# Fitting a minibinder to a winged helix-turn-helix regulator

This site asks a binder to deal with greasy and positively charged chemistry at once. Methionine, isoleucine and aromatic side chains lie among lysines and an arginine, on a surface built from both helices and strands. The target is a winged helix-turn-helix transcriptional regulator from Nitrososphaerota, and the design is a 68-residue minibinder.

Target sequence: MQSLERGRFIENDDQKNGLLNVLADDYCRQIINQIMEEKKSAVQISQQTGIPPSTVYRKIMIMSNLKLLKTSGIISQEGKKIFLYQSKIKSVNAKFECGFINMEIIPNSFTSNL

Starting binder: EEWEEFDEDTRYEMLMQFAYDMFEMNGLDPDGVDFDALVERLQEYNFEEMDDEEVVKFLKEFLEEQAS

Computed backbone of the complex, before any changes:
């Protein structure tokens, strides 16, 4: 069954504003949805969403700077990096109250190894 | 399958991948391109504010300058 209760509260106002802007952006929401359950390259994301590739990369840079994505990858023999992206977040709870936003992130889960 | 933290080295490598993907997706030949020089120039520009046509134009101009 799913985790019932795990959250990280965001206290930094700039990060709160950044995350709110991400959630308000339709392209960002589509990208996050594509990489919730499976890590994907920017090319895969572009092909599956129809979002132009330069736009996908711009949104990925924004979300990565806000620490919302995990990045993994391999380096080819030619020295080219192939990045795969996955969402660090599963859901966001936001409450506006008394001129204040209280924001909680529920992290995405990954399979553990021993 | 390691998860990497986002830092300046990872950002640089991500821009390298971006440049390579844009070349291939727009039918530009990536062979022989100095991608390190291209990424350095991308870091100097506000490519985040460029639309798709401006990015493609930027890449084509870089390619022509390199070939000169």
């Amino acid at each position: 069954m799913q985790s019932l209760e795990r959250g990280r509260f965001i206290e930094n106002d700039d990060q709160k504003n950044g995350l709110l802007n991400v959630l308000a952006d339709d392209y960002c929401r589509q990208i996050i949805n594509q990489i919730m359950e499976e890590k994907k390259s920017a090319v895969q994301i572009s092909q599956q969403t129809g979002i132009p590739p330069s736009t996908v990369y711009r949104k990925i840079m924004i979300m990565s700077n806000l620490k919302l994505l995990k990045t993994s990858g391999i380096i080819s023999q030619e020295g080219k990096k192939i990045f795969l992206y996955q969402s660090k977040i599963k859901s966001v709870n936001a409450k506006f109250e008394c001129g204040f936003i209280n924001m909680e992130i529920i992290p995405n889960s990954f399979t553990s190894n021993l | 399958e390691e998860w990497e933290e986002f830092d300046e080295d990872t950002r640089y490598e991500m821009l390298m991948q971006f440049a390579y993907d844009m070349f291939e997706m727009n039918g530009l030949d990536p062979d022989g391109v100095d991608f390190d020089a291209l990424v350095e120039r991308l870091q100097e520009y506000n490519f985040e504010e460029m639309d798709d046509e401006e990015v493609v134009k930027f890449l084509k101009e870089f390619l022509e300058e390199q070939a000169s």

All structures and outcomes here are computed, and none has been confirmed by experiment. Each round makes one or two substitutions in the best design so far and is judged against it.

## Helix 3 and the middle of helix 1

Round 1 is E2I+D52R. In summary, it is a predicted setback, and the pair is dropped. Binder D52, in helix 3, rests against target P52, hydrogen-bonds to S54 and forms a salt bridge with R58. Binder E2, in the N-terminal loop, only grazes target T71, S72 and G73. The variant cannot be placed reliably on the target, so there are no new contacts to read. Putting a positive charge beside target R58 is the obvious suspect, although neither substitution is tested alone.

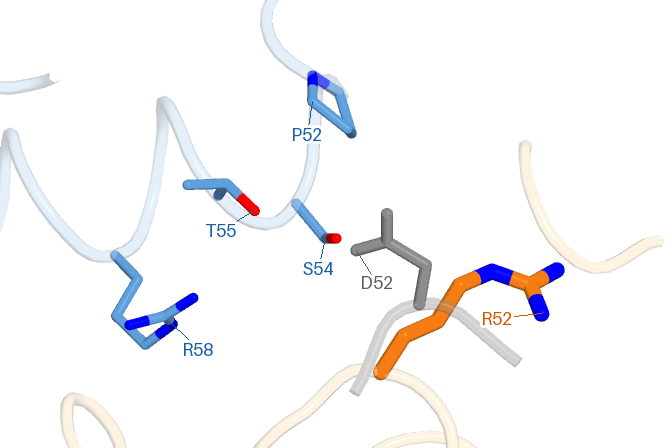
D52R beside target P52, S54, T55 and R58, with the old side chain in gray, the new one in orange and target residues in blue. Only one of the repeated predictions is pictured each time, with dashes for its possible hydrogen bonds; the text goes by what most predictions agree on, which may be fewer bonds.

Round 2 tries Q17E+F18M in helix 1. The short version: likely no change in predicted binding, so the starting design stays. Binder Q17 hydrogen-bonds to the backbone of target K81 and I82 and touches I82, whereas E17 lies against target Y57 and hydrogen-bonds to it. Binder M18 covers target S54 and Y57 as F18 does, and binder F47 gains contact with target R58. Methionine, being long and flexible, seems able to stand in for the ring.

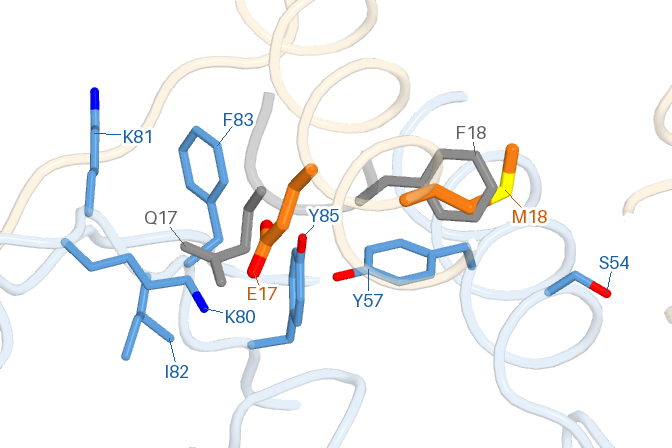
Q17E+F18M with target S54, Y57, K80, K81, I82, F83 and Y85.

Round 3 takes Q17E alone. This variant is predicted to bind about as tightly as the best design so far and is not kept. Binder E17 hydrogen-bonds to target Y57 and the backbone of F83, while nestling against Y57, I82 and F83. A charged glutamate cannot donate hydrogen bonds as glutamine does, but the ones it accepts apparently compensate. Comparison with round 2 also suggests that F18M is roughly neutral in this background.

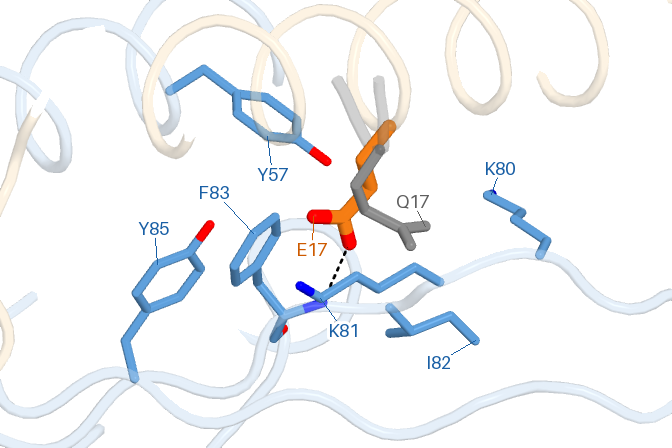
Q17E among target Y57, K80, K81, I82, F83 and Y85.

## Around target R58 and M61

Round 4 brings Y20W+E48Y, which sums up as a neutral change in the prediction. Neither is carried forward. Binder W20 leans on target K80 just as Y20 does. Loop residue E48 of the binder hardly reaches target R58, while Y48 lies against both R58 and M61. Elsewhere, binder M22 loses touch with target P53. The gain and loss may cancel, or neither may matter much.

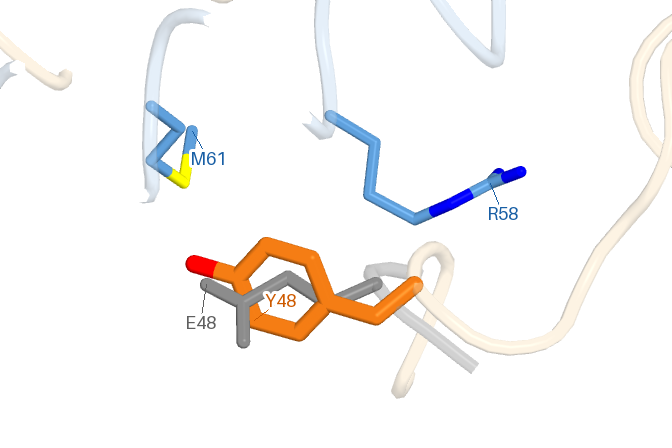
E48Y next to target R58 and M61.

Round 5 makes F47W in the same binder loop. In short, binding is expected to improve, and W47 is carried forward. The phenylalanine touches only target M61, but the tryptophan spans Y57, R58 and M61 along the target helix. A broad indole suits such a patch because it can meet an aromatic ring, an arginine and a methionine together. This is a single substitution, so the credit is its own, and the wider coverage is the likely reason.

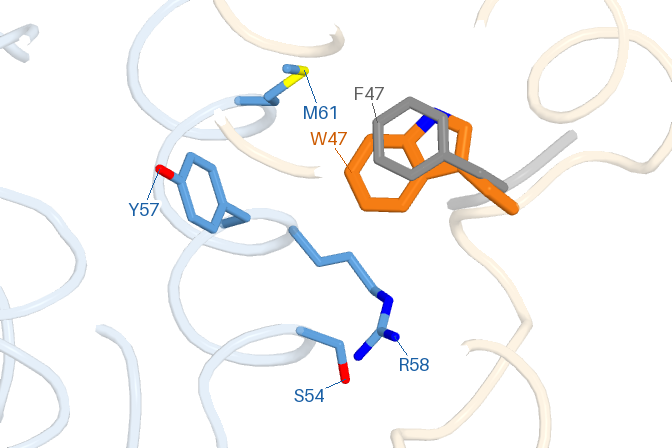
F47W with target S54, Y57, R58 and M61.

Round 6 tests M14Q in helix 1. The variant is predicted to bind less tightly than the best design so far, so M14 stays. That methionine sits among target M61, F83 and Y85, where the target's helix meets its strands. Binder Q14 still touches M61 and F83 and makes a hydrogen bond to Y85. However, binder F6 loses target N65, and binder Q17 loses its contact with target I82 and its bond to the F83 backbone. The new hydrogen bond probably does not repay the cost of moving an amide from water into a greasy pocket.

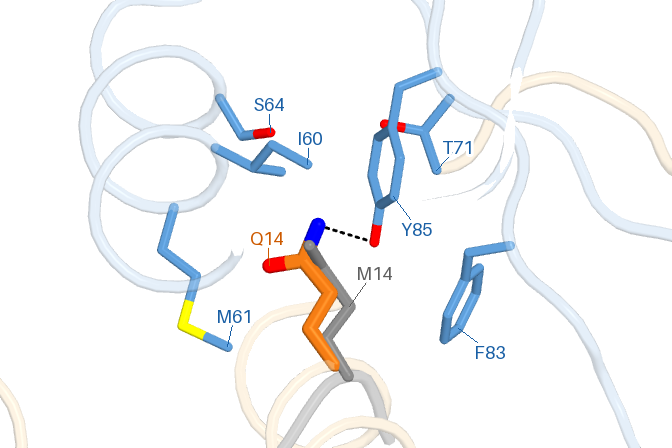
M14Q among target I60, M61, S64, T71, F83 and Y85.

## The target's strands and nearby lysines

Round 7 combines E2M+Q17H. The summary is a large predicted setback, and both are discarded. In the best design so far, binder Q17 rests on target I82 and F83 and hydrogen-bonds to the F83 backbone, while binder E2 merely brushes the strand from target T71 to G73. No dependable bound arrangement emerges for the variant. A rigid imidazole may be unable to reach the backbone as glutamine and glutamate do, but E2M could share the blame.

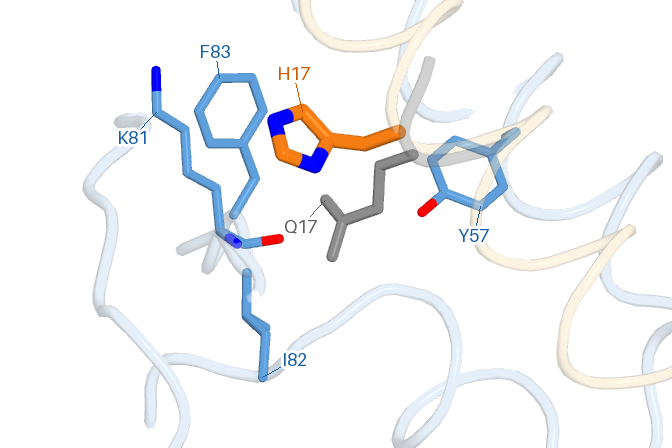
Q17H near target Y57, K81, I82 and F83.

Round 8 changes the binder's first residue with E1Q. The short version is that modelled binding likely does not change, and E1 stays. The glutamate forms a salt bridge with target K39, whereas the glutamine finds no lasting partner. An ion pair at the tip of a chain is often worth little, since the residue is mobile and water competes for both charges. That may be the case here.

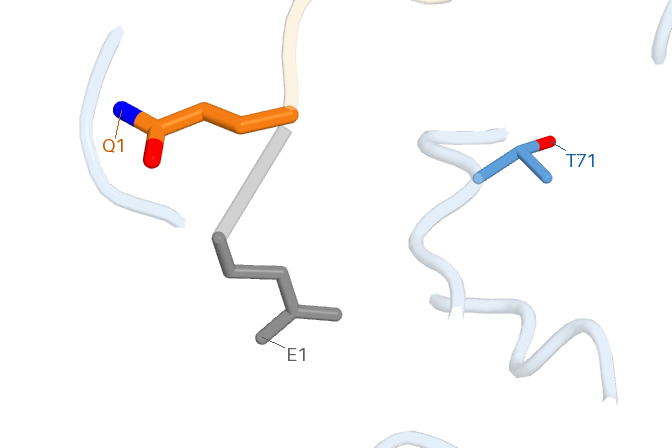
E1Q with target T71, the old binder laid onto the new pose.

Round 9 makes E13V in helix 1. This variant is predicted to bind far less tightly than the best design so far and is dropped. Binder E13 forms a salt bridge with target K81 while lying against F83. Valine keeps the F83 contact but cannot pair with the lysine, and binder Q17 also slips off target I82. The lost charge pair is a plausible cause, perhaps compounded by valine's poor fit in helices. Set beside round 8, this suggests that salt bridges in one interface can differ greatly in value.

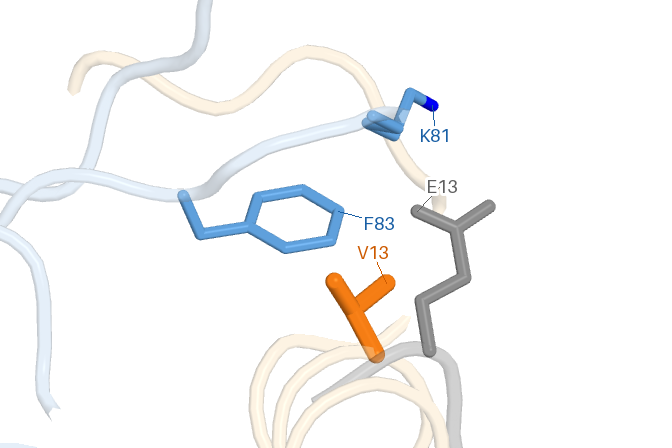
E13V beside target K81 and F83.

## Along the target helix that carries Y57

Round 10 pairs F6V+D21E. Overall it is a large computed setback, and neither is kept. Binder F6 lies against target S64 and N65. Binder D21 touches target V43, hydrogen-bonds to Y57 and forms a salt bridge with K80. The variant has no trustworthy placement to compare. Glutamate preserves the charge, but its extra methylene could spoil the geometry of those polar contacts, and valine has much less reach than phenylalanine. Either or both could be responsible.

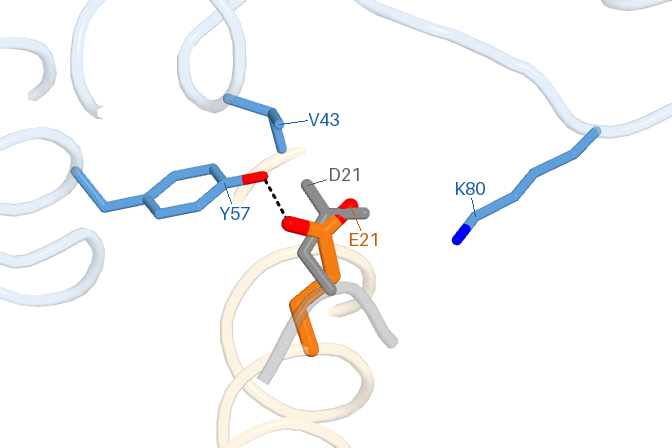
D21E with target V43, Y57 and K80.

Round 11 is F18V. Put briefly, expect much worse binding, so F18 remains. The binder's ring covers target S54 and Y57, and with valine in its place the prediction settles on no convincing complex. Since methionine is tolerated here in round 2, aromaticity does not seem to be the requirement. More likely the position needs length, and a short, beta-branched side chain both falls short of the target and sits awkwardly in helix 1.

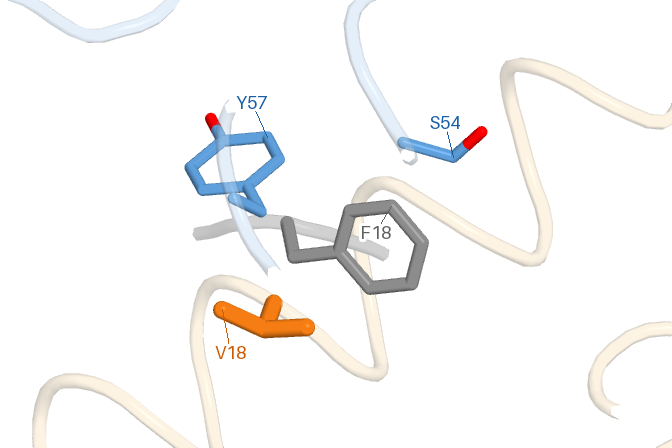
F18V next to target S54 and Y57.

Round 12 tries E48Q. The variant is modelled to bind about as tightly as the best design so far and is not adopted. With W47 next door, binder E48 touches target R58 and hydrogen-bonds to it through the binder's backbone. Q48 keeps the touch without that bond, and binder F6 picks up target M61. As with tyrosine in round 4, the negative charge here appears dispensable, even beside an arginine.

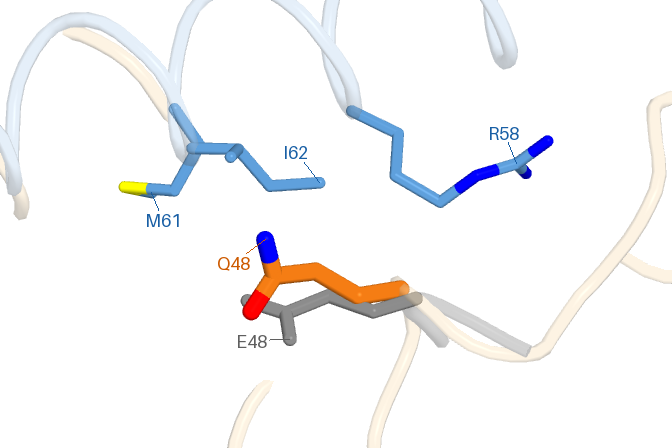
E48Q near target R58, M61 and I62.

## The binder's N-terminal loop and helix 1

Round 13 makes E4Q. In summary, the prediction is a neutral change, and E4 stays. Binder E4 makes a main-chain hydrogen bond with the backbone of target T71 and a salt bridge with K81. Q4 holds no consistent contact, and binder Q17 loses target I82. The contacts do not explain why these losses cost so little.

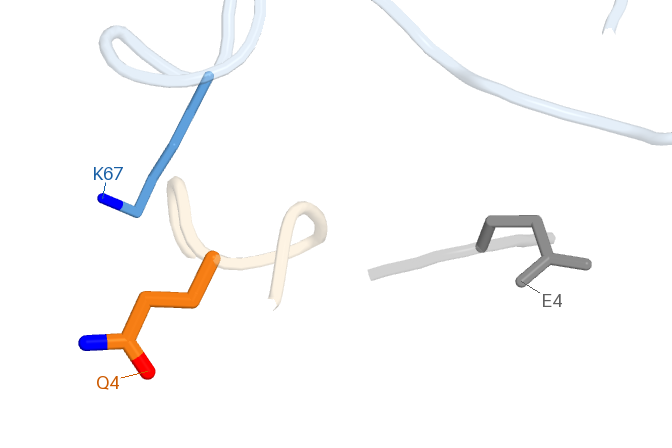
E4Q with target K67, the old binder laid onto the new pose.

Round 14 introduces L15P. The short version: predicted binding is much worse, and the substitution is dropped. Binder L15 rests on target M61, and the proline variant cannot be positioned with any confidence. Proline lacks the backbone NH that a helix needs for its internal hydrogen bonds. The damage therefore probably goes beyond a lost leucine contact to a distortion of helix 1, which presents much of the binding face.

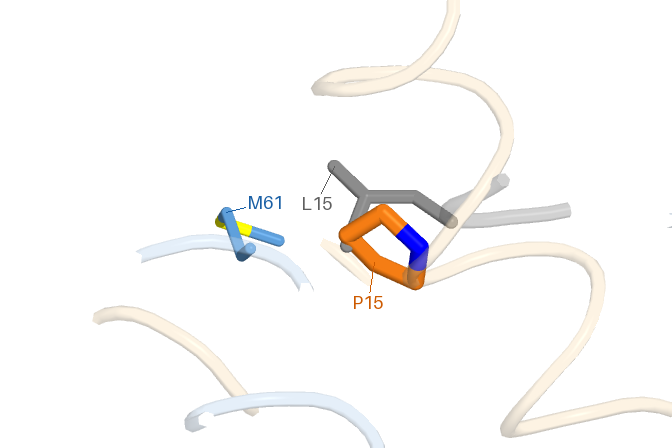
L15P beside target M61.

Round 15 combines E4R+F18Y. This variant is expected to bind less tightly than the best design so far and is set aside. Binder R4 keeps the backbone bond with target T71 and touches F83, but it puts a positive charge near K81, formerly a salt-bridge partner. Binder Y18 covers target S54 and Y57 like the phenylalanine. Meanwhile, binder F6 loses target N65 and binder D21 loses target V43. Since simply removing the charge at position 4 is neutral, repulsion is a better guess than the missing salt bridge, though the added hydroxyl at 18 may also cost something.

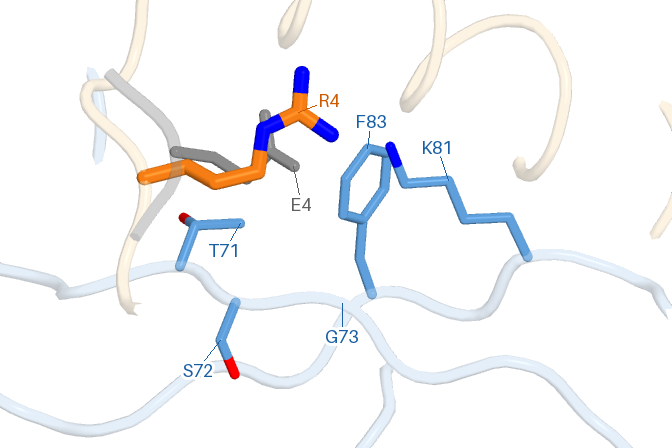
E4R among target T71, S72, G73, K81 and F83.

Round 16 tries E4Y+M14I. The summary is a large predicted improvement, and both join W47 in the best design so far. Binder Y4 retains the backbone bond with target T71 and trades the salt bridge for contact with T71, S72 and F83. Binder I14 keeps the methionine's partners, target M61, F83 and Y85, and adds Y57. Binder E2 also gains a backbone-to-backbone bond with target G73, and binder F6 reaches target M61, although binder Q17 loses target I82.

One reading is that the tyrosine settles the N-terminal loop along the target strand, while isoleucine fills the pocket with the nonpolar surface that glutamine lacks. Neither is tested alone, so the credit belongs to the pair.

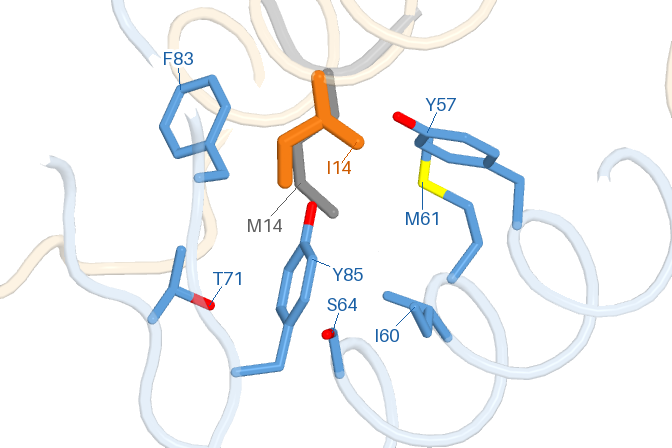
M14I among target Y57, I60, M61, S64, T71, F83 and Y85.

Round 17 is I14P+E48G. In short, computed binding is far worse, and neither is kept. Before the change, binder I14 sits among target Y57, M61, F83 and Y85, and the backbone of binder E48 hydrogen-bonds to target R58. Afterward there is no reliable complex to inspect. As in round 14, a proline inside helix 1 is the leading suspect, although glycine could also loosen the loop that holds binder W47.

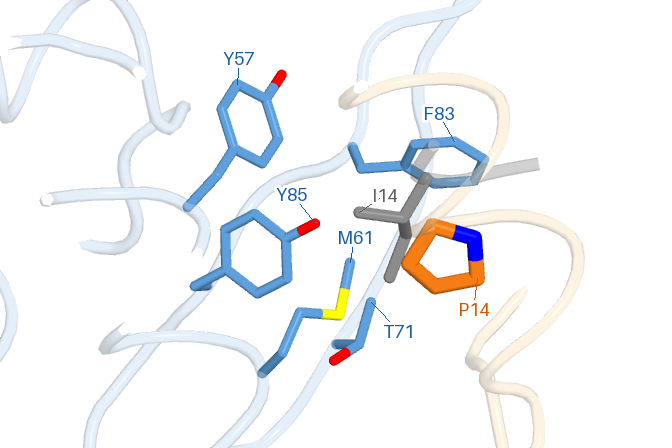
I14P with target Y57, M61, T71, F83 and Y85.

Round 18 makes Y20R+D21R. The variant is predicted to bind far less tightly than the best design so far and is discarded. Binder Y20 leans on target K80, but R20 finds no stable partner. Binder D21 touches target V43 and hydrogen-bonds to Y57, whereas R21 meets P53 instead.

The rest of the interface shifts too. Binder Q17, F18 and M25 gain target Y57, R58 and S54 respectively, while binder W47, E48 and D52 lose their respective contacts with target Y57, R58 and P52. Added positive charge near target K80 plausibly pushes the helix out of position, though the two substitutions cannot be separated.

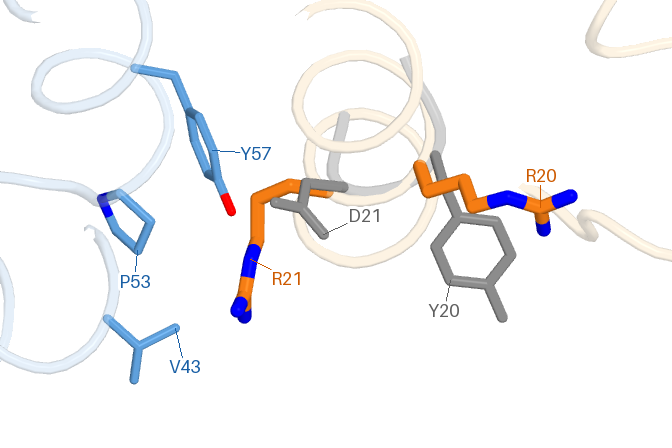
Y20R+D21R with target V43, P53 and Y57, the old binder laid onto the new pose.

Round 19 pairs W3E+F18M. It sums up as a predicted improvement, and both are kept. Binder W3 lies across target K70, T71 and S72, while E3 touches only K70. Binder M18 keeps target Y57 but gives up S54, which binder M22 now covers. Binder E1 gains a hydrogen bond to target S72, binder Q17 regains target I82, and binder D52 loses a backbone hydrogen bond to target S54.

Both substituted residues touch less of the target, so their own contacts do not explain the gain. An acid may suit the lysine-rich surroundings, or the smaller side chains may let their neighbors settle. F18M looks neutral in round 2, but the background has changed since then, so W3E cannot claim sole credit.

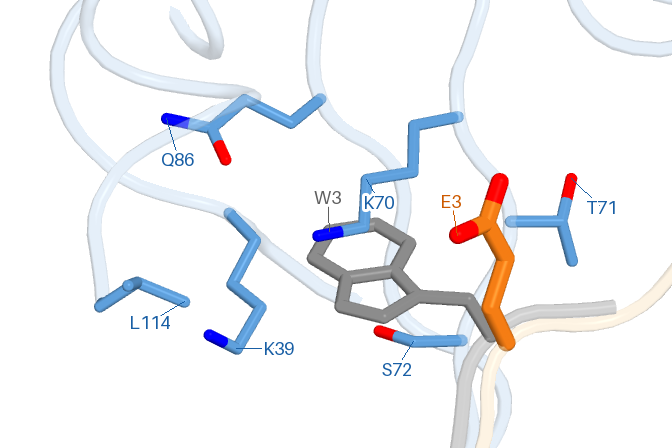
W3E near target K39, K70, T71, S72, Q86 and L114.

## What this target wants from a binder

The overall best design is the one from round 19. It carries W3E+E4Y+M14I+F18M+F47W, has a confidently modelled interface and is predicted to bind far better than the start.

Final binder: EEEYEFDEDTRYEILMQMAYDMFEMNGLDPDGVDFDALVERLQEYNWEEMDDEEVVKFLKEFLEEQAS

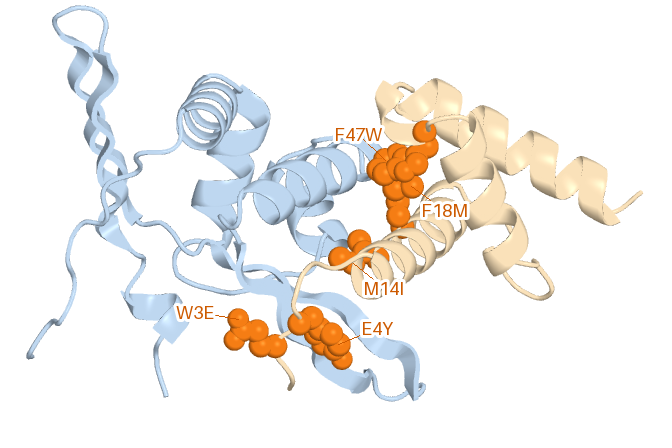
The whole final complex, with the target in pale blue, the binder in pale orange and the side chains that differ from the start as orange spheres.

The predictions favor a nonpolar center laid over target Y57, M61, F83 and Y85. Tryptophan at binder position 47 is the clearest individual gain. Position 14 prefers a hydrophobic side chain, and isoleucine there does best in combination with tyrosine at position 4, whose backbone pairs with the target strand. Position 18 appears to need the reach of methionine or phenylalanine.

Around that center, the predictions favor well-placed acids and hydrogen-bonding groups. Binder E13, facing target K81, has the most direct support, while the case for binder D21 and D52 rests on paired substitutions. Binder position 17 accepts glutamine or glutamate, and the charges at 1, 4 and 48 can each be removed with little predicted effect.

They disfavor proline in helix 1, glutamine at 14 and valine at 13 or 18. With less certainty, because these come only in pairs, they also argue against histidine at 17, valine at 6, glutamate at 21 and new arginines facing target R58, K80 or K81.